The starting design is a 121-residue nanobody that sits side-on against a SpoVT-AbrB domain-containing protein from Thermococcaceae, using its framework as well as its CDRs. All structures and binding effects here are computed rather than measured, so they may be mistaken.

Target sequence: MDVLAKFHTTVHRIGRIIIPAGTRKFYGIEQGDFVEIKIVKYEGEEPKEGTFTARVGEQGSVIIPKALRDVIGIKPGEVIEVLLLGHYKPRN

Starting nanobody: EVQLVESGGGLVQPGGSLRLSCAASGFTVRTYTMGWFRQAPGQEREFVAAILPGDGSTDYSDSAEGRFTISRDNAKNTVYLQMNSLKPEDTGVYFCARRGGVHRGTAVPVWGQGTQVTVSS

A model of the two together, with the target as the first chain:
């Protein structure tokens, strides 16, 4: 699967991350769209990673599912690597 | 046939400047979202800059903001990336990209072949 963009972002409260405005503008990603995202946290030699689909909220926000945050050990304030894998318009 | 051909890469010292060019054929650059991405060895492509159709609104990654400028010359059907204050972290292959169509599935951008930028003392 081709990666559409790599970026780093800070995780905020409730697992919120922001897809950068430039990436959103390049791909035409808008509020209400769906994105497929892989997150990567580097710890030692083996990265912890997980993939999820989420609906894009206001200003490019997406929420990392709590189950995934718990498994990977992601906490507010951390900078993580994000790989955008896909984006889809909502169905009518 | 849609093609993107990048040029202008090279070896430069830290603090130096380069101007990348992306000659497009098979479509009109003014009518598409165009961008630059870069890929360091062993890494995935990361967004650098975009220029939107029409009036040419631009946006940049955090690492490019203030140092890089995307622009286009509609008469030459060419997109540029002016890179100033280059750092070793900017080393990588730079790809010109055109936004793909967005329908019910994910559209893959049209990519050029890339041009190497190496920033080293």
């Amino acid at each position: 699967m081709d990666v559409l963009a790599k970026f780093h972002t800070t995780v905020h409260r409730i697992g919120r991350i922001i897809i950068p405005a430039g990436t959103r503008k390049f791909y035409g990603i808008e509020q209400g769209d769906f994105v497929e995202i892989k997150i990567v946290k580097y710890e030692g030699e083996e990265p912890k990673e997980g993939t999820f689909t989420a609906r894009v909220g206001e200003q490019g926000s997406v929420i990392i599912p709590k189950a995934l945050r718990d498994v990977i050990g992601i906490k507010p304030g951390e900078v993580i690597e994000v790989l955008l894998l896909g984006h889809y318009k909502p169905r009518n | 046939e849609v093609q993107l051909v990048e040029s202008g890469g090279g070896l430069v010292q830290p603090g130096g400047s380069l101007r990348l060019s992306c000659a497009a054929s098979g479509f009109t650059v003014r009518t598409y979202t165009m961008g630059w991405f870069r890929q360091a060895p062993g890494q995935e492509r990361e967004f650098v800059a975009a220029i939107l159709p029409g009036d040419g609104s631009t946006d940049y990654s955090d690492s490019a903001e203030g140092r890089f400028t995307i622009s286009r010359d509609n008469a030459k059907n060419t997109v540029y990336l002016q890179m100033n204050s280059l750092k070793p972290e900017d080393t990588g292959v730079y790809f010109c990209a055109r936004r793909g169509g967005v329908h019910r599935g994910t559209a893959v951008p049209v990519w050029g072949q890339g041009t190497q930028v190496t920033v080293s003392s």

Numbering runs sequentially along each chain, with no antibody scheme. Binder residues T33, F37, F47, A50, A97, R99 and P109 surround F26, which projects from a target helix. Binder framework residues 43 to 46 lie along the target strand carrying K6, while T106 in CDR3 reaches target L4, G86 and H87. Every mutation below is in the binder and is made on the running best.

## Variant 1: position 59

The mutation is D to G at position 59, in CDR2. The aspartate rests against target A21, G22 and K25, with a hydrogen bond to the G22 backbone and a salt bridge to K25. What this does, basically, is boost predicted binding, and G59 is carried forward.

The glycine hardly reaches target K25, but binder S57 and the T58 backbone now hydrogen-bond to that lysine. These bonds may more than repay the lost salt bridge.

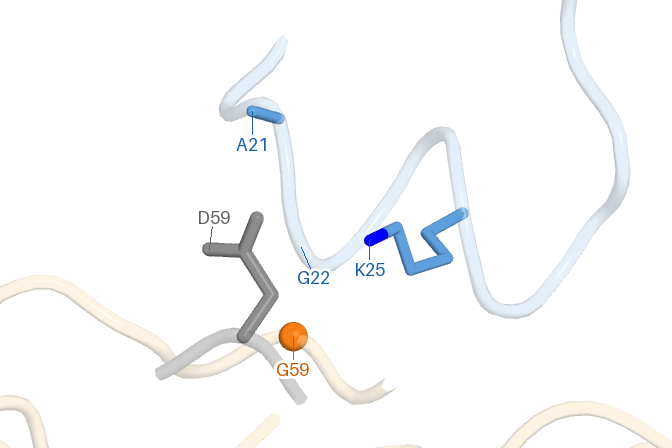
D to G at position 59 beside target A21, G22 and K25, with the old side chain gray, the new residue orange and target residues blue. In every panel, a dashed line is a polar contact in that particular model; the description keeps to bonds found in a majority of the models.

## Variant 2: positions 35 and 109

This pairs G to V at position 35, in CDR1, with P to I at position 109, in CDR3. The glycine grazes target F26, and the proline lies against F26 and Y27. With both mutations, the complex is predicted to form far less readily.

No reliable pose emerges. Extra bulk around target F26 is a plausible cause, though either mutation could be responsible.

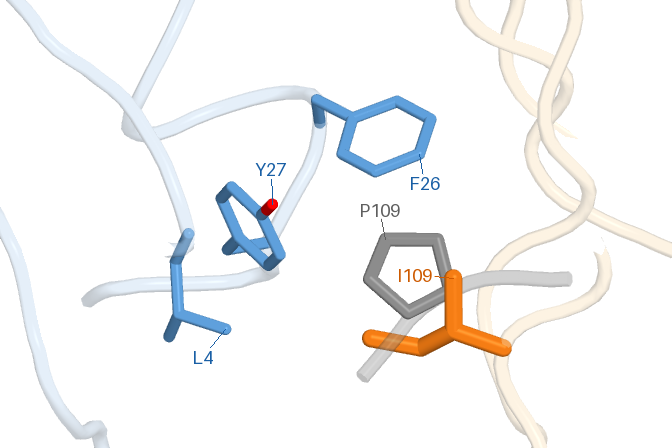
P to I at position 109, overlaid on the earlier pose, with target L4, F26 and Y27.

## Variant 3: position 102

Next is V to S at position 102, a CDR3 residue with no persistent target contact in the running best. The mutation is predicted to make the nanobody bind about as well as before, so the valine stays.

The serine finds no lasting partner either, which probably explains the indifference.

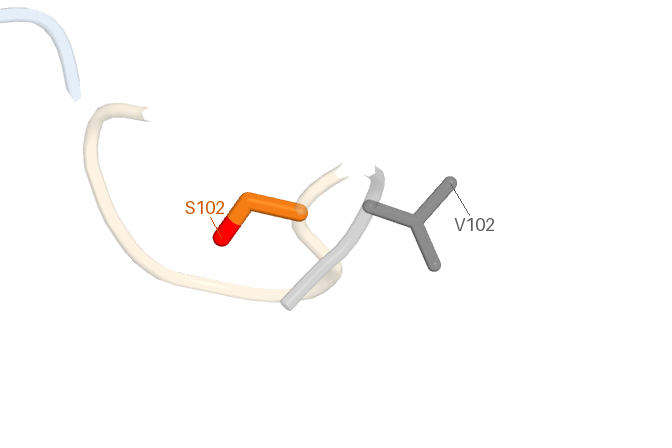
V to S at position 102, with no target residue near enough to draw.

## Variant 4: position 99

Here the mutation is R to Y at position 99. This CDR3 arginine leans on target F26 and hydrogen-bonds to the backbone of K25 and F26. Per the model, binding moves sharply downward from the running best.

The variant cannot be placed with confidence. Arginine's long, flexible side chain can donate hydrogen bonds to neighboring backbone carbonyls, an arrangement that a rigid tyrosine probably cannot copy.

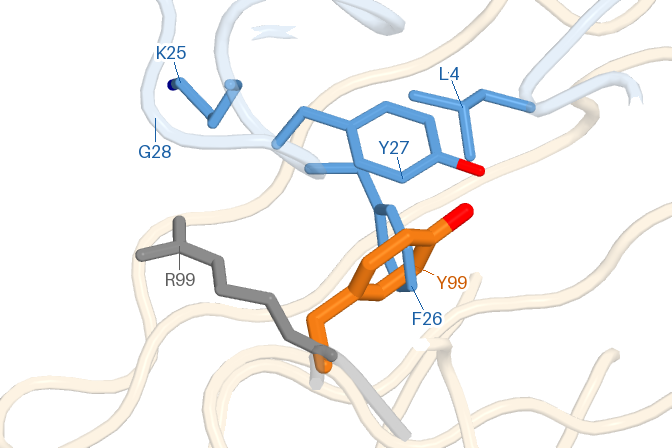
R to Y at position 99, overlaid on the earlier pose, with target L4, K25, F26, Y27 and G28.

## Variant 5: position 33

T to M at position 33 replaces a CDR1 threonine that sits against target F26. Introducing it is expected to lower binding greatly.

There is no dependable pose to inspect, but methionine may simply be too long for the space beside the ring.

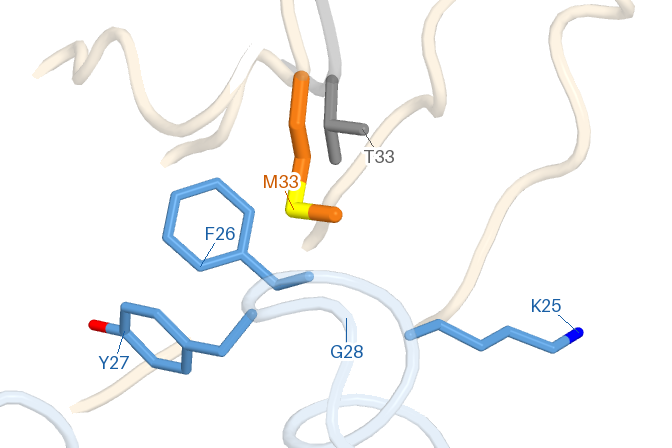
T to M at position 33, with target K25, F26, Y27 and G28.

## Variant 6: positions 59 and 103

G to Y at position 59 comes with H to R at position 103. The glycine only brushes target K25, and the CDR3 histidine has no stable contact. The variant behaves as an improved binder in the prediction and becomes the running best.

Y59 now lies against target G22 and K25, while binder L52, S57 and T58 lose their contacts with K25. R103 makes no lasting contact. An aromatic ring suits the flat surface of a helical glycine and the hydrocarbon stem of a lysine, so the tyrosine is a plausible contributor, although neither mutation is tested alone.

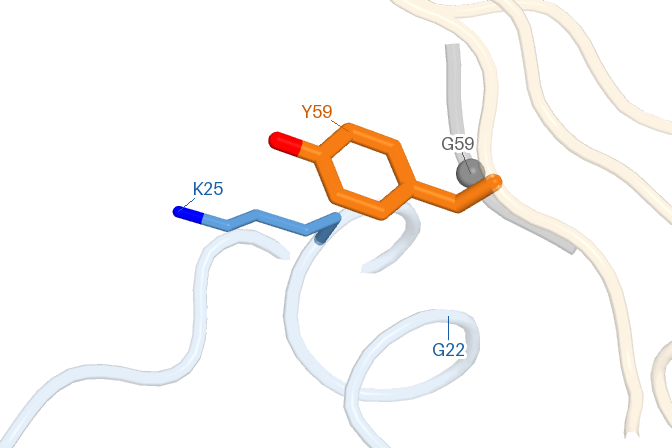
G to Y at position 59, with target G22 and K25.

## Variant 7: positions 59 and 107

This combines Y to D at position 59 with A to K at position 107. The tyrosine covers target G22 and K25, and the CDR3 alanine skims L4 and Y27. What the pair does, basically, is cut predicted binding severely.

D59 contacts target A21, G22 and K25 and recovers its salt bridge, while K107 only grazes L4, Y27 and H87. Losing the ring and bringing a charge near hydrophobic residues could both be costly. A salt bridge evidently does not guarantee a better prediction.

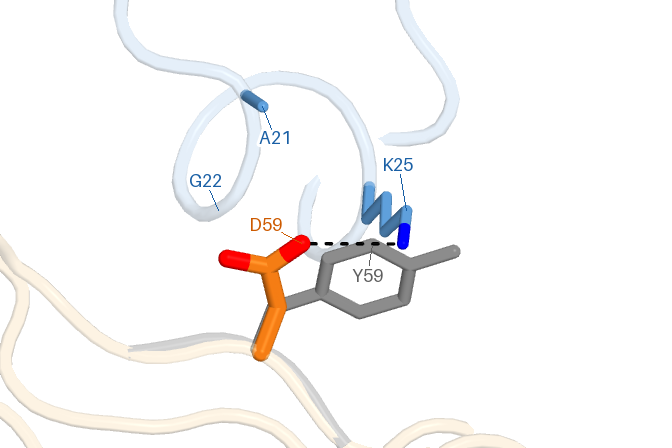
Y to D at position 59, with target A21, G22 and K25.

## Variant 8: positions 101 and 102

The mutations are G to S at position 101 and V to S at position 102, neither of which holds a steady target contact. If the binder undergoes both, its complex is predicted to form more readily, and both are carried forward.

Neither serine engages the target consistently, and binder Y59 loses its packing against target G22, so the contacts do not explain the gain. Since S102 alone is neutral in an earlier background, S101 or the combination may matter, perhaps by restraining the loop.

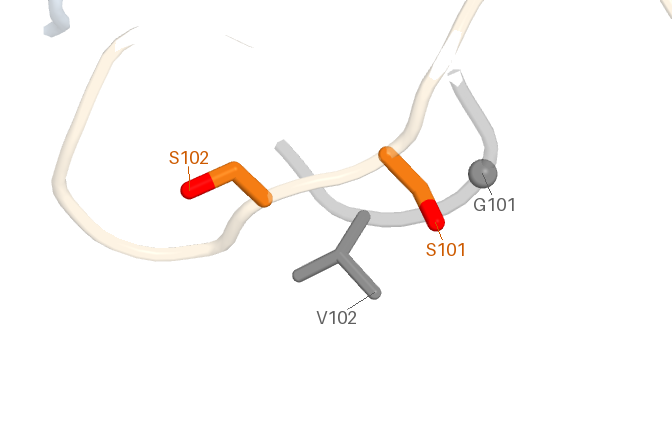
G to S at position 101 and V to S at position 102, with no target residue near enough to draw.

## Variant 9: positions 59 and 106

Y to D at position 59 now accompanies T to S at position 106. The tyrosine rests on target K25, while the threonine contacts L4 and G86 and hydrogen-bonds to the H87 backbone through both its side chain and its backbone. Together the mutations are predicted to make the nanobody bind worse.

D59 touches target G22 and forms the K25 salt bridge. S106 keeps G86 and the side-chain bond to H87, but loses L4 and the backbone pairing. Threonine's methyl group may help seat the loop, though its effect cannot be separated from the loss of the tyrosine.

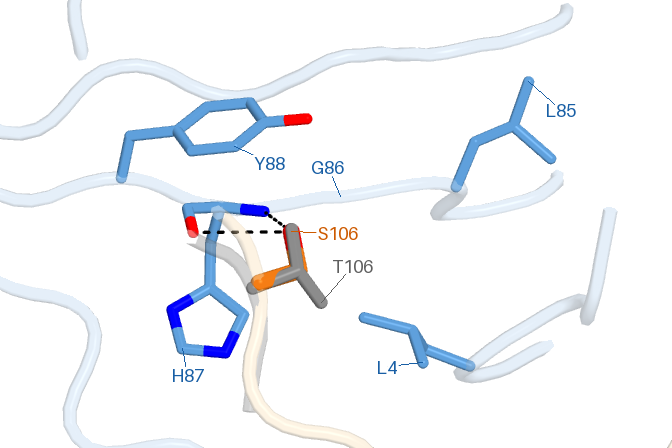
T to S at position 106, with target L4 and L85 to Y88.

## Variant 10: position 50

A to W at position 50 changes a CDR2 alanine in direct contact with target F26. Modelled binding falls steeply relative to the running best.

No convincing pose is found. The small alanine probably leaves room for the target's ring, and tryptophan would fill that room itself.

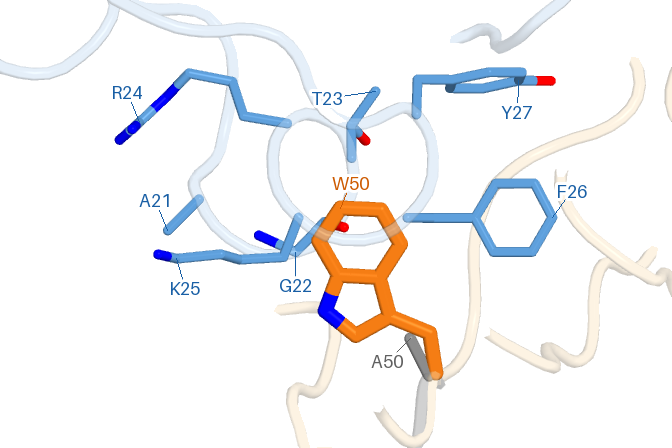
A to W at position 50, overlaid on the earlier pose, with target A21 to Y27.

## Variant 11: positions 59 and 97

This one has Y to N at position 59 and A to L at position 97. The tyrosine contacts target K25, and the alanine, at the base of CDR3, contacts F26. Introducing the pair is expected to lower binding by a wide margin.

The binding geometry is left unresolved. Leucine may crowd target F26, and asparagine offers K25 less surface, but their shares are unknown.

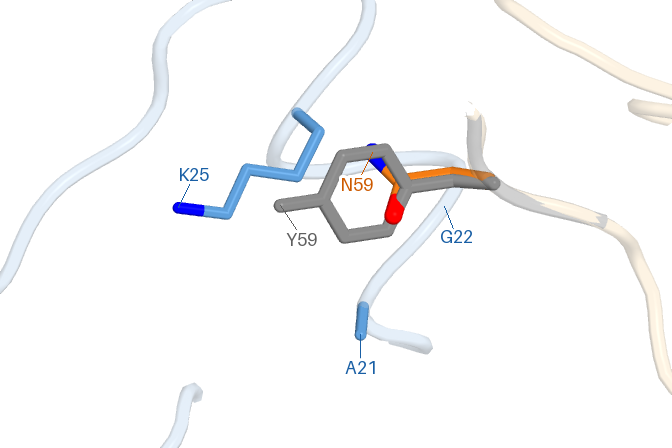
Y to N at position 59, overlaid on the earlier pose, with target A21, G22 and K25.

## Variant 12: position 98

R to G at position 98 removes the side chain of a CDR3 residue that scarcely meets target F26. In the prediction, this variant behaves about like the running best, which keeps R98.

The glycine is just as marginal to F26. Binder Y59 gains packing with target A21 and G22, while A50 loses it with F26, and T106 with L4 and G86. These shifts may offset each other, and the arginine side chain seems to contribute little directly.

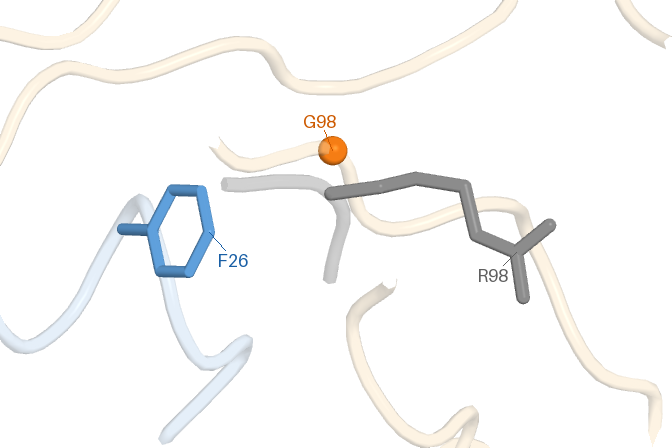
R to G at position 98, with target F26.

## Variant 13: positions 59 and 98

Y to K at position 59 is paired with R to V at position 98. The tyrosine lies on target K25, and the arginine is at the fringe of F26. What these mutations do, basically, is reduce predicted binding.

Both new residues keep those contacts, and binder T106 gains packing against target H87, but binder R104 now sits near the like-charged target R91. That repulsion could contribute, as could exchanging a ring for a positive charge beside target K25.

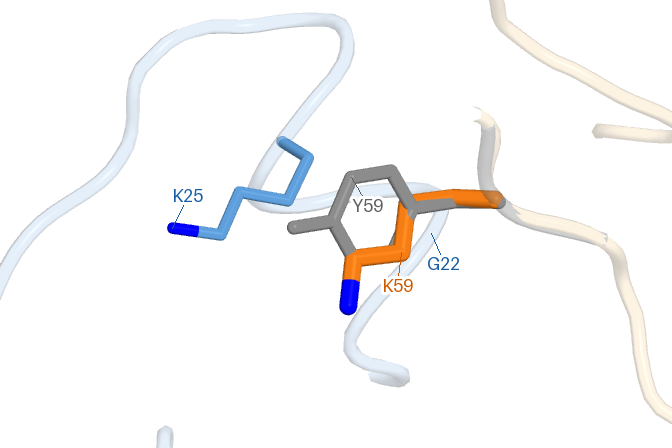
Y to K at position 59, with target G22 and K25.

## Variant 14: positions 106 and 107

Here T to R at position 106 joins A to K at position 107. The threonine holds target L4, G86 and the H87 backbone, while the alanine lightly touches Y27 and H87. With these mutations, the complex is expected to form less readily.

R106 has no stable contact and K107 merely brushes target Y27, although binder Y59 regains target G22. Losing the threonine's hydrogen bonds is a likely cost, with the lysine's part unclear.

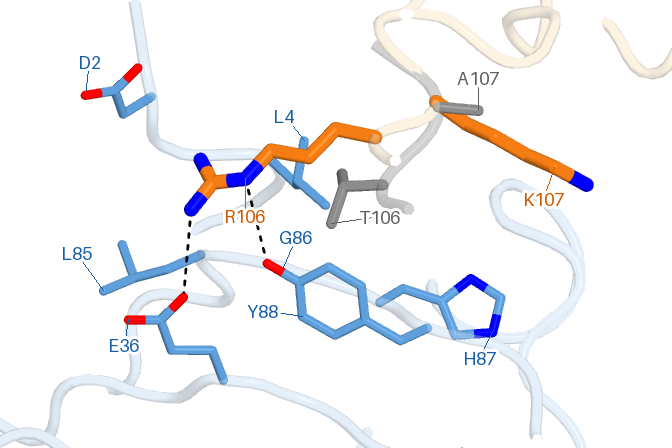
T to R at position 106 and A to K at position 107, with target D2, L4, E36 and L85 to Y88.

## Variant 15: positions 59 and 109

The mutations are Y to R at position 59, which contacts target K25, and P to V at position 109, which contacts F26 and Y27. They are predicted to make the nanobody bind far worse.

R59 lies against target G22 and K25, putting two positive charges close together. V109 still meets both aromatic rings, but binder T106 loses its packing with target G86. Charge repulsion and the loss of proline's backbone rigidity are both reasonable suspects.

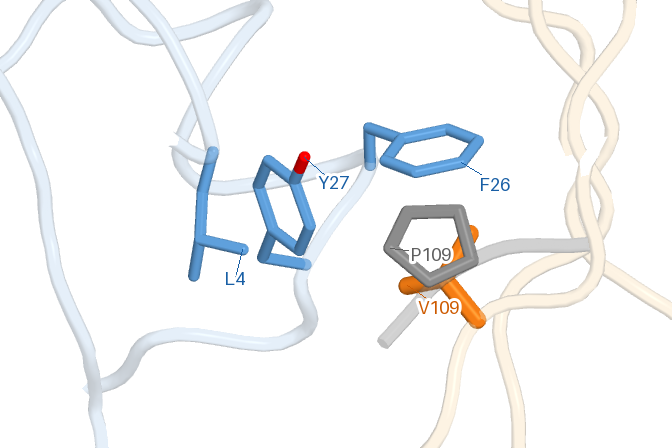
P to V at position 109, with target L4, F26 and Y27.

## Variant 16: position 33

T to I at position 33 swaps the threonine beside target F26 for another beta-branched residue. Per the model, binding moves downward from the running best.

The isoleucine still contacts F26, and binder Y59 picks up target G22, so no lost contact explains the drop. Taken with methionine's larger penalty, it suggests a site that prefers a short side chain and perhaps values the hydroxyl.

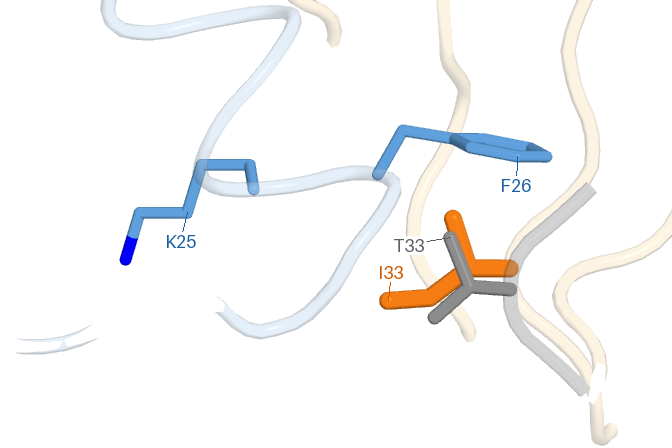
T to I at position 33, with target K25 and F26.

## Variant 17: position 35

G to T at position 35 adds a side chain where glycine only just reaches target F26. Introducing it is predicted to lower binding drastically.

No trustworthy pose results. This mutation stands alone, so position 35 is sensitive in its own right, probably because the absence of a side chain leaves space for the target's ring.

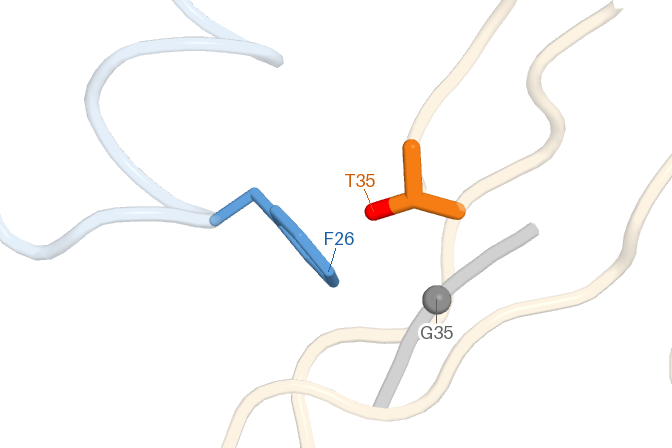
G to T at position 35, with target F26.

## Variant 18: positions 98 and 106

R to F at position 98 comes with T to Q at position 106. The arginine grazes target F26, and the threonine engages L4, G86 and the H87 backbone. The variant behaves as a compromised binder in the model.

F98 remains peripheral. Q106 rests against target H87 without the threonine's hydrogen bonds, while binder A107 gains packing with target Y27 and a backbone hydrogen bond to H87. The loop seems to settle into a less favorable arrangement, though F98 may share the blame.

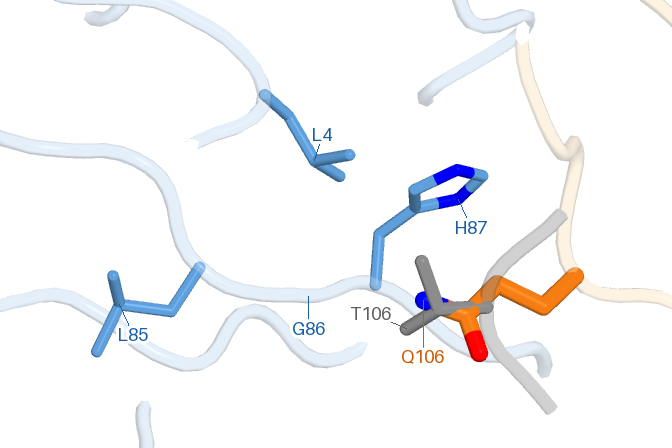
T to Q at position 106, with target L4, L85, G86 and H87.

## Variant 19: positions 35 and 109

This combines G to V at position 35, at the edge of target F26, with P to Y at position 109, against F26 and Y27. What the combination does, basically, is reduce predicted binding heavily.

The model settles on no clear pose. That fits the other variants with a side chain at position 35, so it says little about the tyrosine by itself.

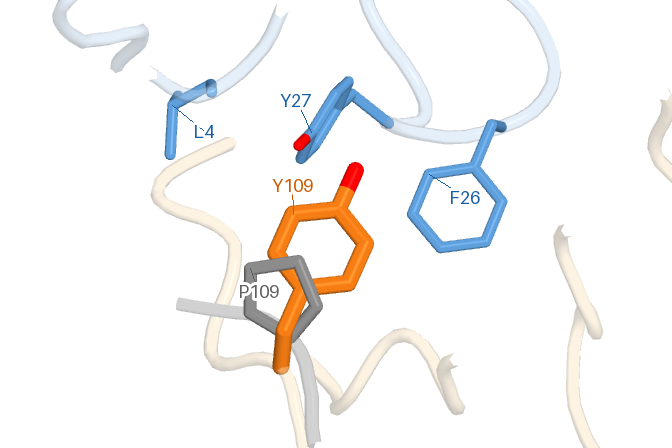
P to Y at position 109, overlaid on the earlier pose, with target L4, F26 and Y27.

## The overall best and what the target wants

The overall best is variant 8, which has a confidently modelled interface and is predicted to bind far better than the start. Its net mutations are D to Y at position 59, G to S at position 101, V to S at position 102 and H to R at position 103.

Final sequence: EVQLVESGGGLVQPGGSLRLSCAASGFTVRTYTMGWFRQAPGQEREFVAAILPGDGSTYYSDSAEGRFTISRDNAKNTVYLQMNSLKPEDTGVYFCARRGSSRRGTAVPVWGQGTQVTVSS

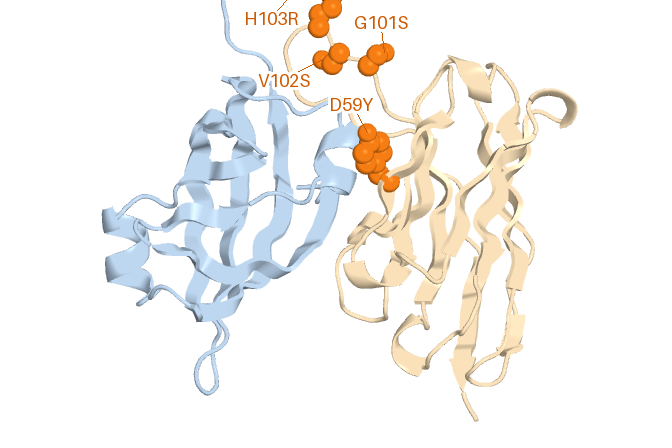
The whole final complex, with the target pale blue, the binder pale orange and side chains that differ from the start as orange spheres.

Above all, the predictions favor an uncrowded pocket for target F26. On the binder, that means glycine at 35, alanine at 50, a short threonine at 33 and probably alanine at 97. R99 fastens the rim to the target backbone, and P109 is best retained against target F26 and Y27, although it is never changed alone. Binder F37, F47 and the framework stretch along target K6 also carry the interface, but their preferences are untested.

Around that pocket, the predictions favor an uncharged residue at binder position 59, with tyrosine against target K25 in the best design, and threonine at 106 to pair with the target H87 backbone. Binder position 98 tolerates glycine, and positions 101 to 103 offer room for polar substitutions despite lacking steady contacts. The predictions argue against added bulk around target F26, against replacing binder R99 and, on the evidence of paired mutations only, against replacing T106, placing a charge at 59 or putting lysine at 107.